The target is the antibiotic biosynthesis monooxygenase from Rhodococcus.

Target sequence: MSDLHVVATVQAKPGSEEMVRDGFPPLEVATRKEEGCVSYQIFESTTAVRTFVVLEVFESQEAFDAHLQTPHFQAWMNTFGEHLTGAPVVHILKALP

Starting minibinder sequence: GVKYVEVKYKDLEIDIFIFKGKDKDGKEIYPIEIFIFYKKGGKKYQDFLKLKKKGNEFILVEEYRVKLSKKEEEEIIKLAEKIILEVIKKFQ

Backbone model:
């Protein structure tokens, strides 16, 4: 399997953490229904304040690119992007040998 | 907070997310996101609706309509309104 692994990290602005947390269930539910999504899990850090980490597996780079164009991803960014301290930090990963 | 209801209607899977928030005047508001999943010709499609509550009415403020007709969208909004009102009562 040549799945694409992605880690995305976002941090909510002070006072926005509940709003940002609440925004993830729709994103998670809809993303897991995408044909090319293998897994999609959202975590809240226990060590970094107001920080959320998404562990993502897609079938290919094309599937990940399609994910970024979905209505649910676009709606999430439109609604919650201004409540983040900065752009999401994204790492696209390959396994070490 | 957010509450989530999954509804099946005809061949549609309809996911309704109801948020509880406050506007800048401190008044409670309930933004609503609706995702509609379906198949047509063996392919999967998704439409998206965003509503907001204005008094006793729900106003469509954003949509990504792919294959559903406007009439089908209106039917879904009417179905969702009943469910949304019941969920809002439980936001106590």
């Amino acid at each position: 399997m040549s799945d694409l692994h992605v880690v995305a990290t976002v941090q909510a602005k002070p006072g926005s953490e509940e709003m940002v947390r609440d925004g993830f269930p729709p994103l998670e539910v809809a993303t897991r229904k995408e044909e090319g999504c293998v897994s999609y899990q959202i975590f809240e850090s226990t060590t970094a304040v107001r920080t959320f980490v998404v562990l993502e597996v897609f079938e290919s780079q094309e599937a990940f690119d399609a994910h970024l164009q979905t209505p649910h991803f676009q709606a999430w960014m439109n609604t919650f992007g201004e409540h983040l301290t900065g752009a999401p930090v994204v790492h696209i990963l390959k396994a070490l040998p | 907070g957010v509450k989530y209801v999954e509804v099946k209607y005809k061949d549609l899977e309809i996911d309704i997310f109801i948020f509880k928030g406050k506007d800048k005047d401190g008044k409670e508001i309930y933004p609503i996101e609706i995702f509609i999943f379906y198949k047509k010709g063996g392919k999967k499609y998704q439409d998206f609706l965003k509503l907001k509550k204005k008094g006793n009415e729900f106003i469509l403020v954003e949509e990504y309509r792919v294959k559903l007709s406007k009439k089908e969208e209106e039917e879904i909004i009417k179905l969702a309104e009943k469910i949304i009102l019941e969920v809002i009562k439980k936001f106590q």

All structures here are computed rather than measured, so read every effect on binding as a prediction.

## Trial 1: Positions 6, 17 and 62

With Glu6Lys/Phe17Ala/Glu62Asp in the starting binder, the modelled interaction gets much weaker, and the changes are dropped. Originally, Phe17 on the binder's second strand rests against the target's helical Pro25, Pro26 and Val29, while Glu6 and Glu62 only graze target Lys33 and Asn78, respectively. The variant cannot be placed reliably on the target. Losing the ring is the likeliest cause, but three simultaneous changes leave that unproven.

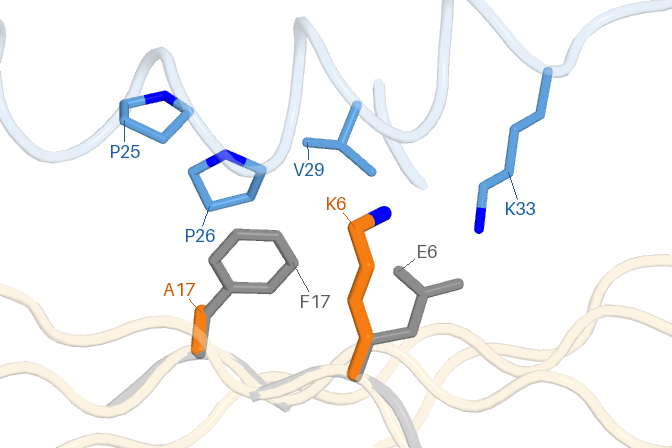
Phe17Ala and Glu6Lys are overlaid on the earlier pose, with old side chains gray, new ones orange, and target Pro25, Pro26, Val29 and Lys33 blue. Here and below, any dashes link polar atoms that lie close in one sampled model; the text counts only contacts that most of the models share.

## Trial 2: Position 33

Glu33Phe makes the modelled interaction much stronger. The glutamate, on the binder's fourth strand, hardly reaches target Pro26 and Thr79, whereas phenylalanine lies against both and also meets target Phe80. This largely nonpolar patch offers a carboxylate little in return for shedding its water, so a hydrophobic ring probably suits it better. The variant becomes the best design so far.

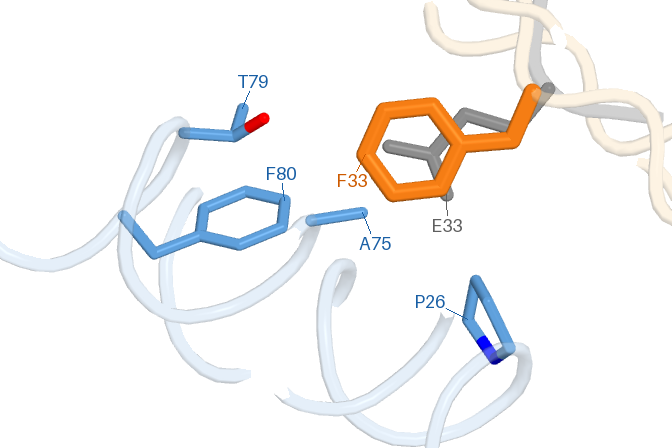
Glu33Phe is shown with target Pro26, Ala75, Thr79 and Phe80.

## Trial 3: Position 48

Phe48Ser leaves the modelled interaction much weaker than in the best design so far. Phe48, on the binder's fifth strand, covers target Ala75, and with serine no dependable bound arrangement emerges. A short, polar side chain presumably cannot shield the alanine's methyl group as the ring does. Phe48 stays.

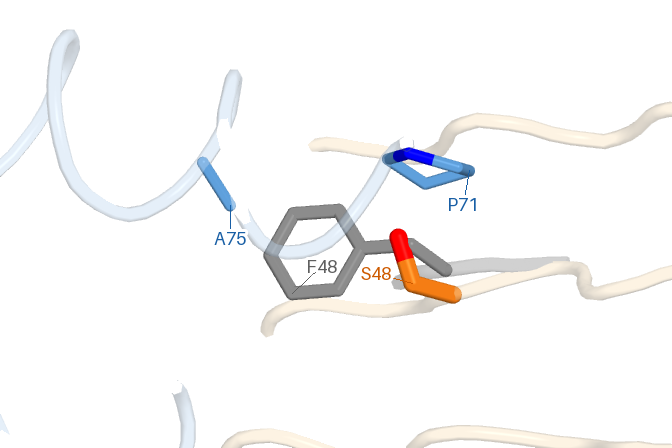
Phe48Ser appears beside target Pro71 and Ala75.

## Trial 4: Position 17

After Phe17Met, the modelled interaction is much weaker, so phenylalanine is kept. Its ring spans target Pro25, Pro26 and Val29, while the methionine variant has no trustworthy placement. Methionine is also hydrophobic, but it is flexible and has no flat face to lay against a proline. This suggests that hydrophobicity alone is insufficient here.

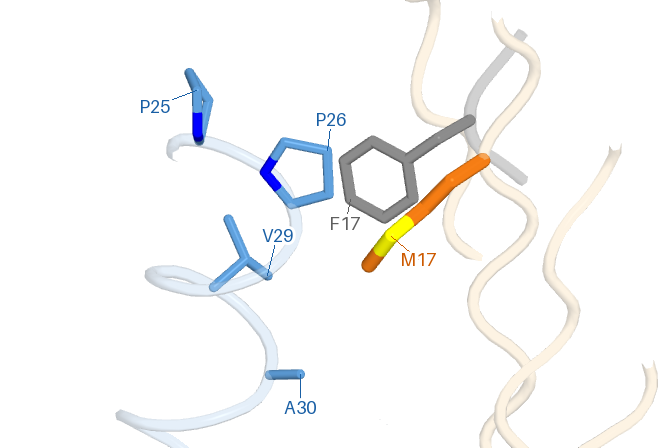
Phe17Met is drawn with target Pro25, Pro26, Val29 and Ala30.

## Trial 5: Positions 15, 37 and 48

Asp15Ser/Phe37Leu/Phe48Asp greatly weakens the modelled interaction and is set aside. Beforehand, binder Asp15 forms a salt bridge with target Lys33, binder Phe37 lies on target Ala30 and Lys33, and binder Phe48 covers target Ala75. The variant's position is too uncertain to reveal new contacts. Removing a charge pair, shrinking a hydrophobic side chain and putting a charge over nonpolar surface could each contribute.

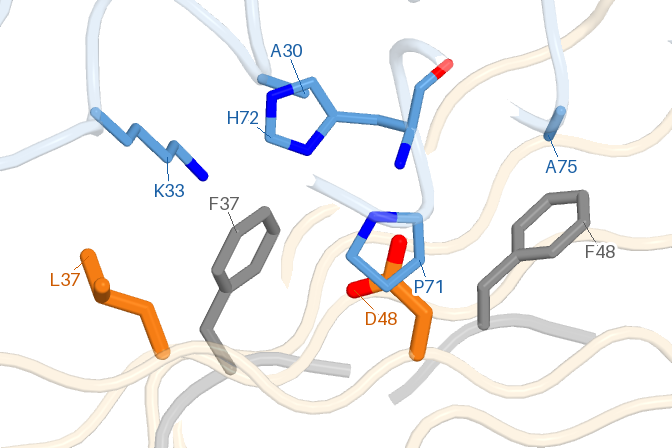
Phe48Asp and Phe37Leu are shown with target Ala30, Lys33, Pro71, His72 and Ala75.

## Trial 6: Position 17

The modelled interaction gets weaker with Phe17Tyr, which is not kept. Tyrosine preserves the contacts with target Pro25 and Pro26 but misses Val29. Binder Tyr4 also loses that valine, while binder Phe33 gains target Ala75. The aromatic ring seems to preserve part of the fit, and accommodating the added hydroxyl may nudge the binder away from the valine.

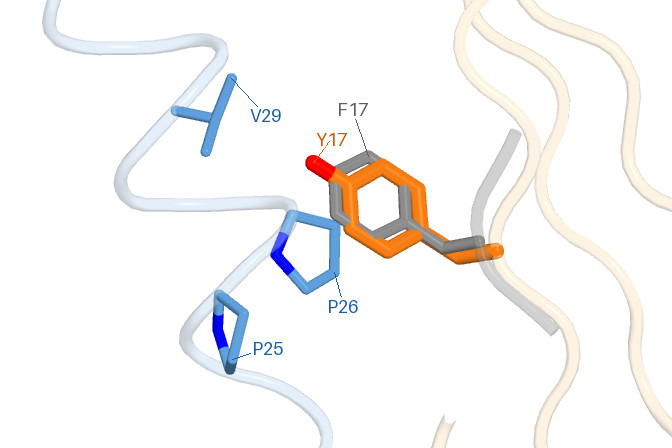
Phe17Tyr appears with target Pro25, Pro26 and Val29.

## Trial 7: Position 17

Phe17Leu gives a much weaker modelled interaction, and Phe17 remains. Where the ring sits across target Pro25, Pro26 and Val29, leucine yields no reliable complex to inspect. Leucine and methionine both fare worse than tyrosine, which points to a need for a flat aromatic side chain.

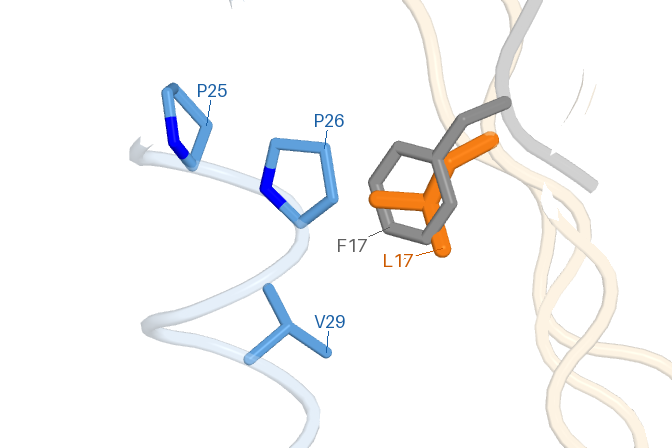
Phe17Leu is drawn beside target Pro25, Pro26 and Val29.

## Trial 8: Position 37

With Phe37Trp, the modelled interaction gets stronger. From the binder's fourth strand, both side chains touch the same target residues, Ala30 and Lys33, so no new partner explains the gain. The larger indole may cover them more fully, and its electron-rich face is generally a good neighbour for lysine. Trp37 joins Phe33 in the best design so far.

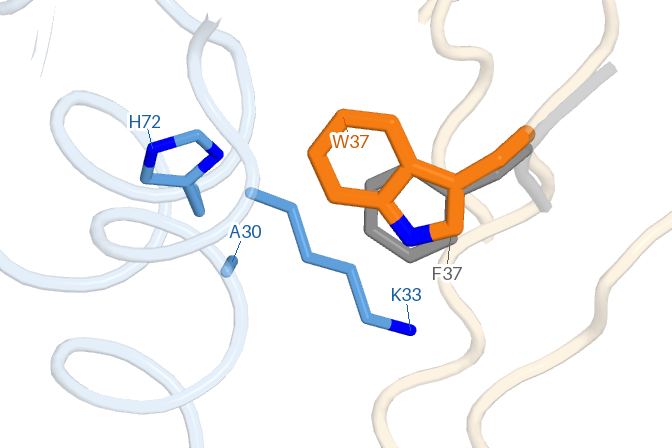
Phe37Trp is shown with target Ala30, Lys33 and His72.

## Trial 9: Position 19

Phe19Ile strengthens the modelled interaction and is carried forward. On the binder's second strand, phenylalanine touches target Asp22, Pro26 and Phe80, and isoleucine keeps Asp22 and Phe80 but gives up the proline. Elsewhere, binder Lys50 settles against target Thr79. Since binder Phe33 already covers target Pro26 and Phe80, a smaller neighbour may ease crowding, though the contacts do not establish this.

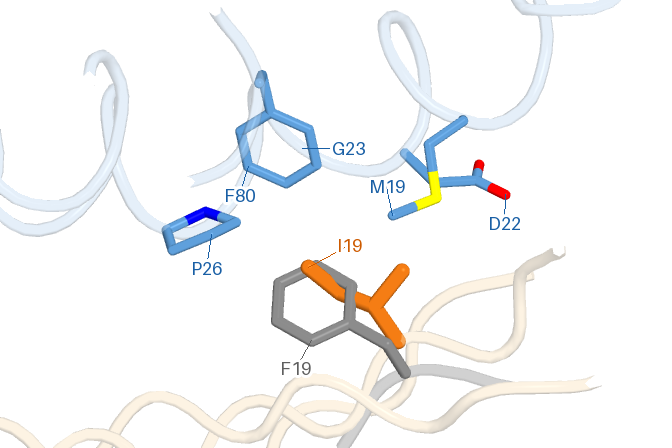
Phe19Ile appears among target Met19, Asp22, Gly23, Pro26 and Phe80.

## Trial 10: Position 35

Phe35Leu makes the modelled interaction weaker. Phe35, on the binder's fourth strand, bridges two helical stretches of the target, reaching Pro26 and Ala30 in one and His72 in the other. Leucine retains only Ala30, probably because it lacks the ring's reach. Binder Phe48 picks up target His72, apparently without making up the loss, and the change is dropped.

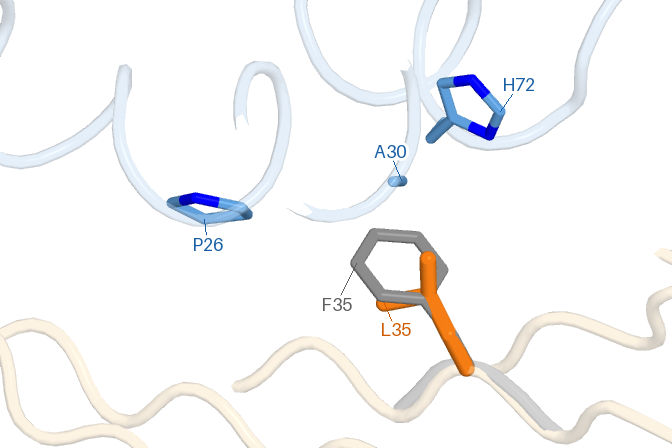
Phe35Leu is drawn with target Pro26, Ala30 and His72.

## Trial 11: Positions 4, 20 and 37

A much weaker modelled interaction follows Tyr4Val/Lys20Tyr/Trp37Gln, so none of these changes is kept. In the best design so far, Tyr4 leans on target Val29, Lys20 just brushes target Asp22, and Trp37 covers target Ala30 and Lys33. The variant finds no convincing position on the target. Losing two aromatic side chains is a plausible cause, but the individual effects cannot be separated.

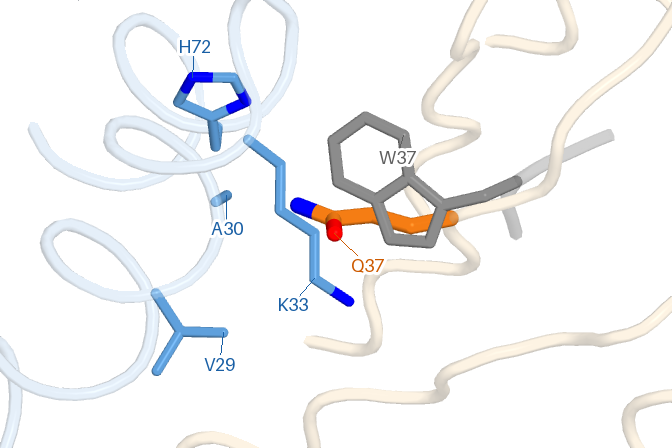
Trp37Gln is overlaid on the earlier pose, with target Val29, Ala30, Lys33 and His72.

## Trial 12: Position 42

Gly42Lys leaves the modelled interaction about the same. The position lies in a binder loop, where neither glycine nor lysine makes lasting contact with the target. The added charge seems to have no partner to engage, and Gly42 is retained.

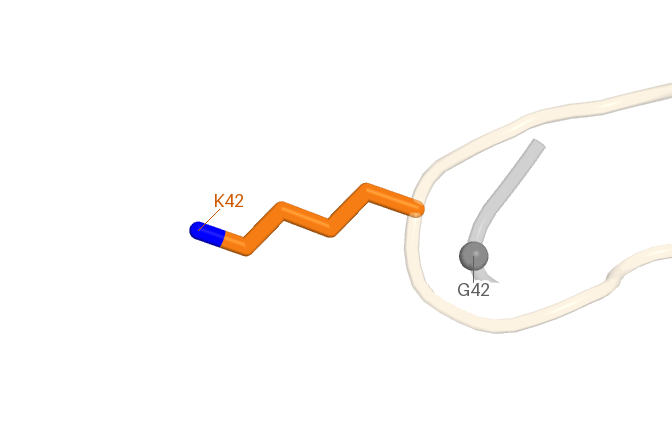
Gly42Lys is shown with no target residue near enough to draw.

## Trial 13: Positions 18, 44 and 46

Ile18Val/Lys44Leu/Gln46Glu makes the modelled interaction stronger, and all three changes enter the best design so far. Binder position 18 has no persistent target contact before or after. On the fifth strand, Lys44 hydrogen-bonds to the backbone of target Lys33, whereas Leu44 rests against that residue.

Binder Gln46 already touches target Pro71 and hydrogen-bonds to target His72. Glu46 keeps these contacts, presses against the histidine and adds a hydrogen bond to its backbone. Binder Glu62 also gains contact with target Ala75. A carboxylate often suits the start of a helix, where backbone NH groups are exposed, so Glu46 may help, but the gain belongs to the changes as a group.

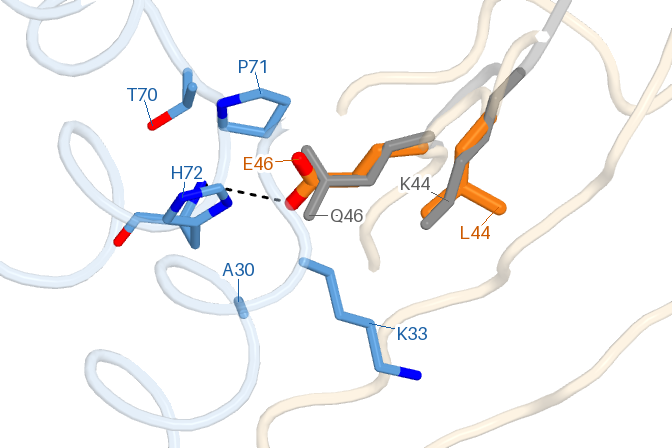
Gln46Glu and Lys44Leu appear with target Ala30, Lys33, Thr70, Pro71 and His72.

## Trial 14: Position 17

Tried in the updated design, Phe17Leu again makes the modelled interaction much weaker and is discarded. This time the contacts can be read: leucine reaches target Pro25 and Pro26 but loses Val29, and binder Val2 no longer rests on target Asp22. The improvements elsewhere do not appear to compensate for the ring's broad coverage of this helix.

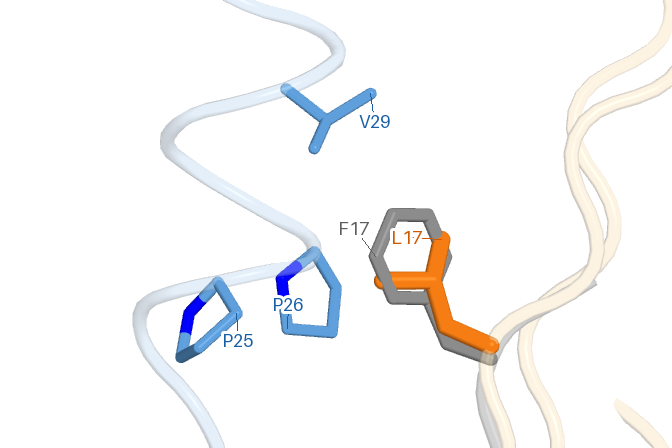
Phe17Leu is shown alongside target Pro25, Pro26 and Val29.

## Trial 15: Position 24

The modelled interaction is essentially unchanged by Lys24Glu. Neither side chain in this binder loop holds a contact with the target, which probably explains why even a charge reversal matters so little. Lys24 stays.

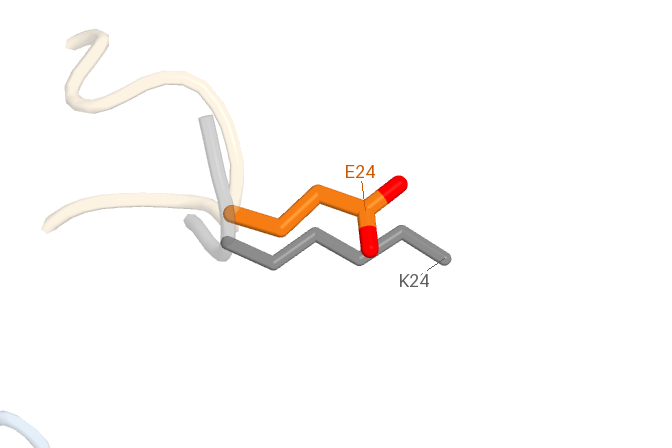
Lys24Glu is drawn with no target residue close by.

## Trial 16: Position 23

With Asp23Asn, the modelled interaction holds about level. This position on the binder's second strand makes no sustained target contact, whether charged or neutral. Its charge seems unimportant to the interface, and Asp23 is kept.

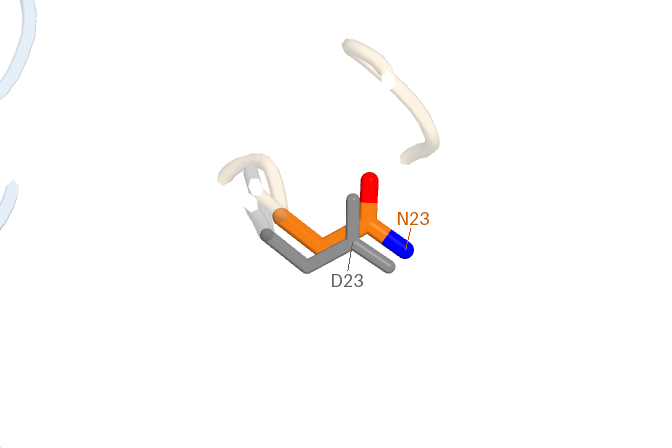
Asp23Asn appears without any target residue in range.

## Trial 17: Positions 23, 24 and 35

Asp23Asn/Lys24Glu/Phe35Leu weakens the modelled interaction and is not adopted. Binder positions 23 and 24 still do not engage the target. Leu35 again keeps target Ala30 while losing Pro26 and His72, and binder Glu46 loses its hydrogen bond to that histidine's backbone. Because the first two changes are neutral alone and Phe35Leu is unfavorable alone, the leucine is the likely cause.

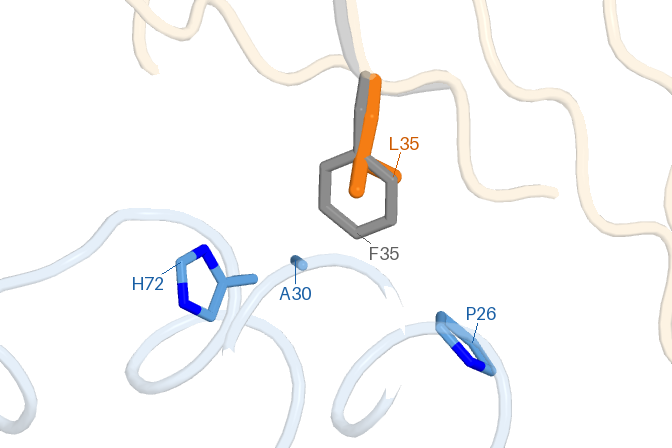
Phe35Leu is shown beside target Pro26, Ala30 and His72.

## What the predictions favor

The best design overall comes from trial 13 and carries Ile18Val/Phe19Ile/Glu33Phe/Phe37Trp/Lys44Leu/Gln46Glu. Its modelled interaction is much stronger than that of the starting binder, and its interface is predicted with confidence.

Final sequence: GVKYVEVKYKDLEIDIFVIKGKDKDGKEIYPIFIFIWYKKGGKLYEDFLKLKKKGNEFILVEEYRVKLSKKEEEEIIKLAEKIILEVIKKFQ

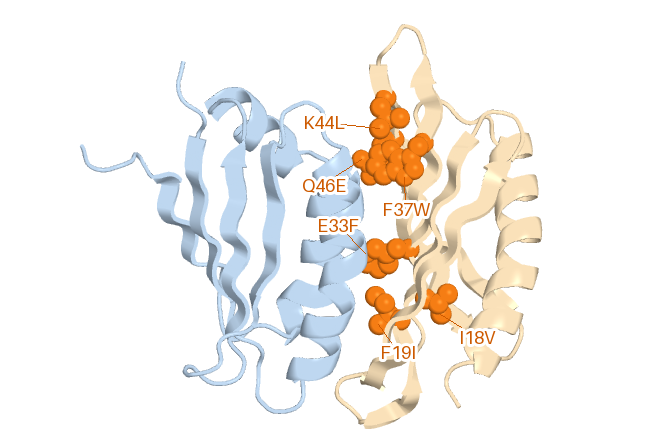
The final complex shows the target in pale blue and the binder in pale orange, with side chains that differ from the start as orange spheres.

The predictions favor binder strands that lay aromatic side chains across the target's helices. Phenylalanine is preferred at binder position 17 against target Pro25, Pro26 and Val29, at 33 against Pro26, Ala75, Thr79 and Phe80, at 35 against Pro26, Ala30 and His72, and at 48 against Pro71 and Ala75. The best size depends on the site: tryptophan improves on phenylalanine at 37, over target Ala30 and Lys33, while the smaller isoleucine does so at 19.

Polar contacts surround this core. Binder Asp15 pairs with target Lys33, and binder Lys50 and Glu62 hydrogen-bond to target Thr79 and Asn78, respectively, although none is tested alone. Binder Glu46 at target His72 and binder Leu44 at target Lys33 are favored as a set with Val18.

The models argue against replacing the rings at binder positions 17 and 35 with aliphatic side chains, adding a hydroxyl at 17, leaving a glutamate at 33, or placing a small polar residue at 48. Changing the charge at 23, 24 or 42, which form no lasting target contacts, brings no predicted benefit.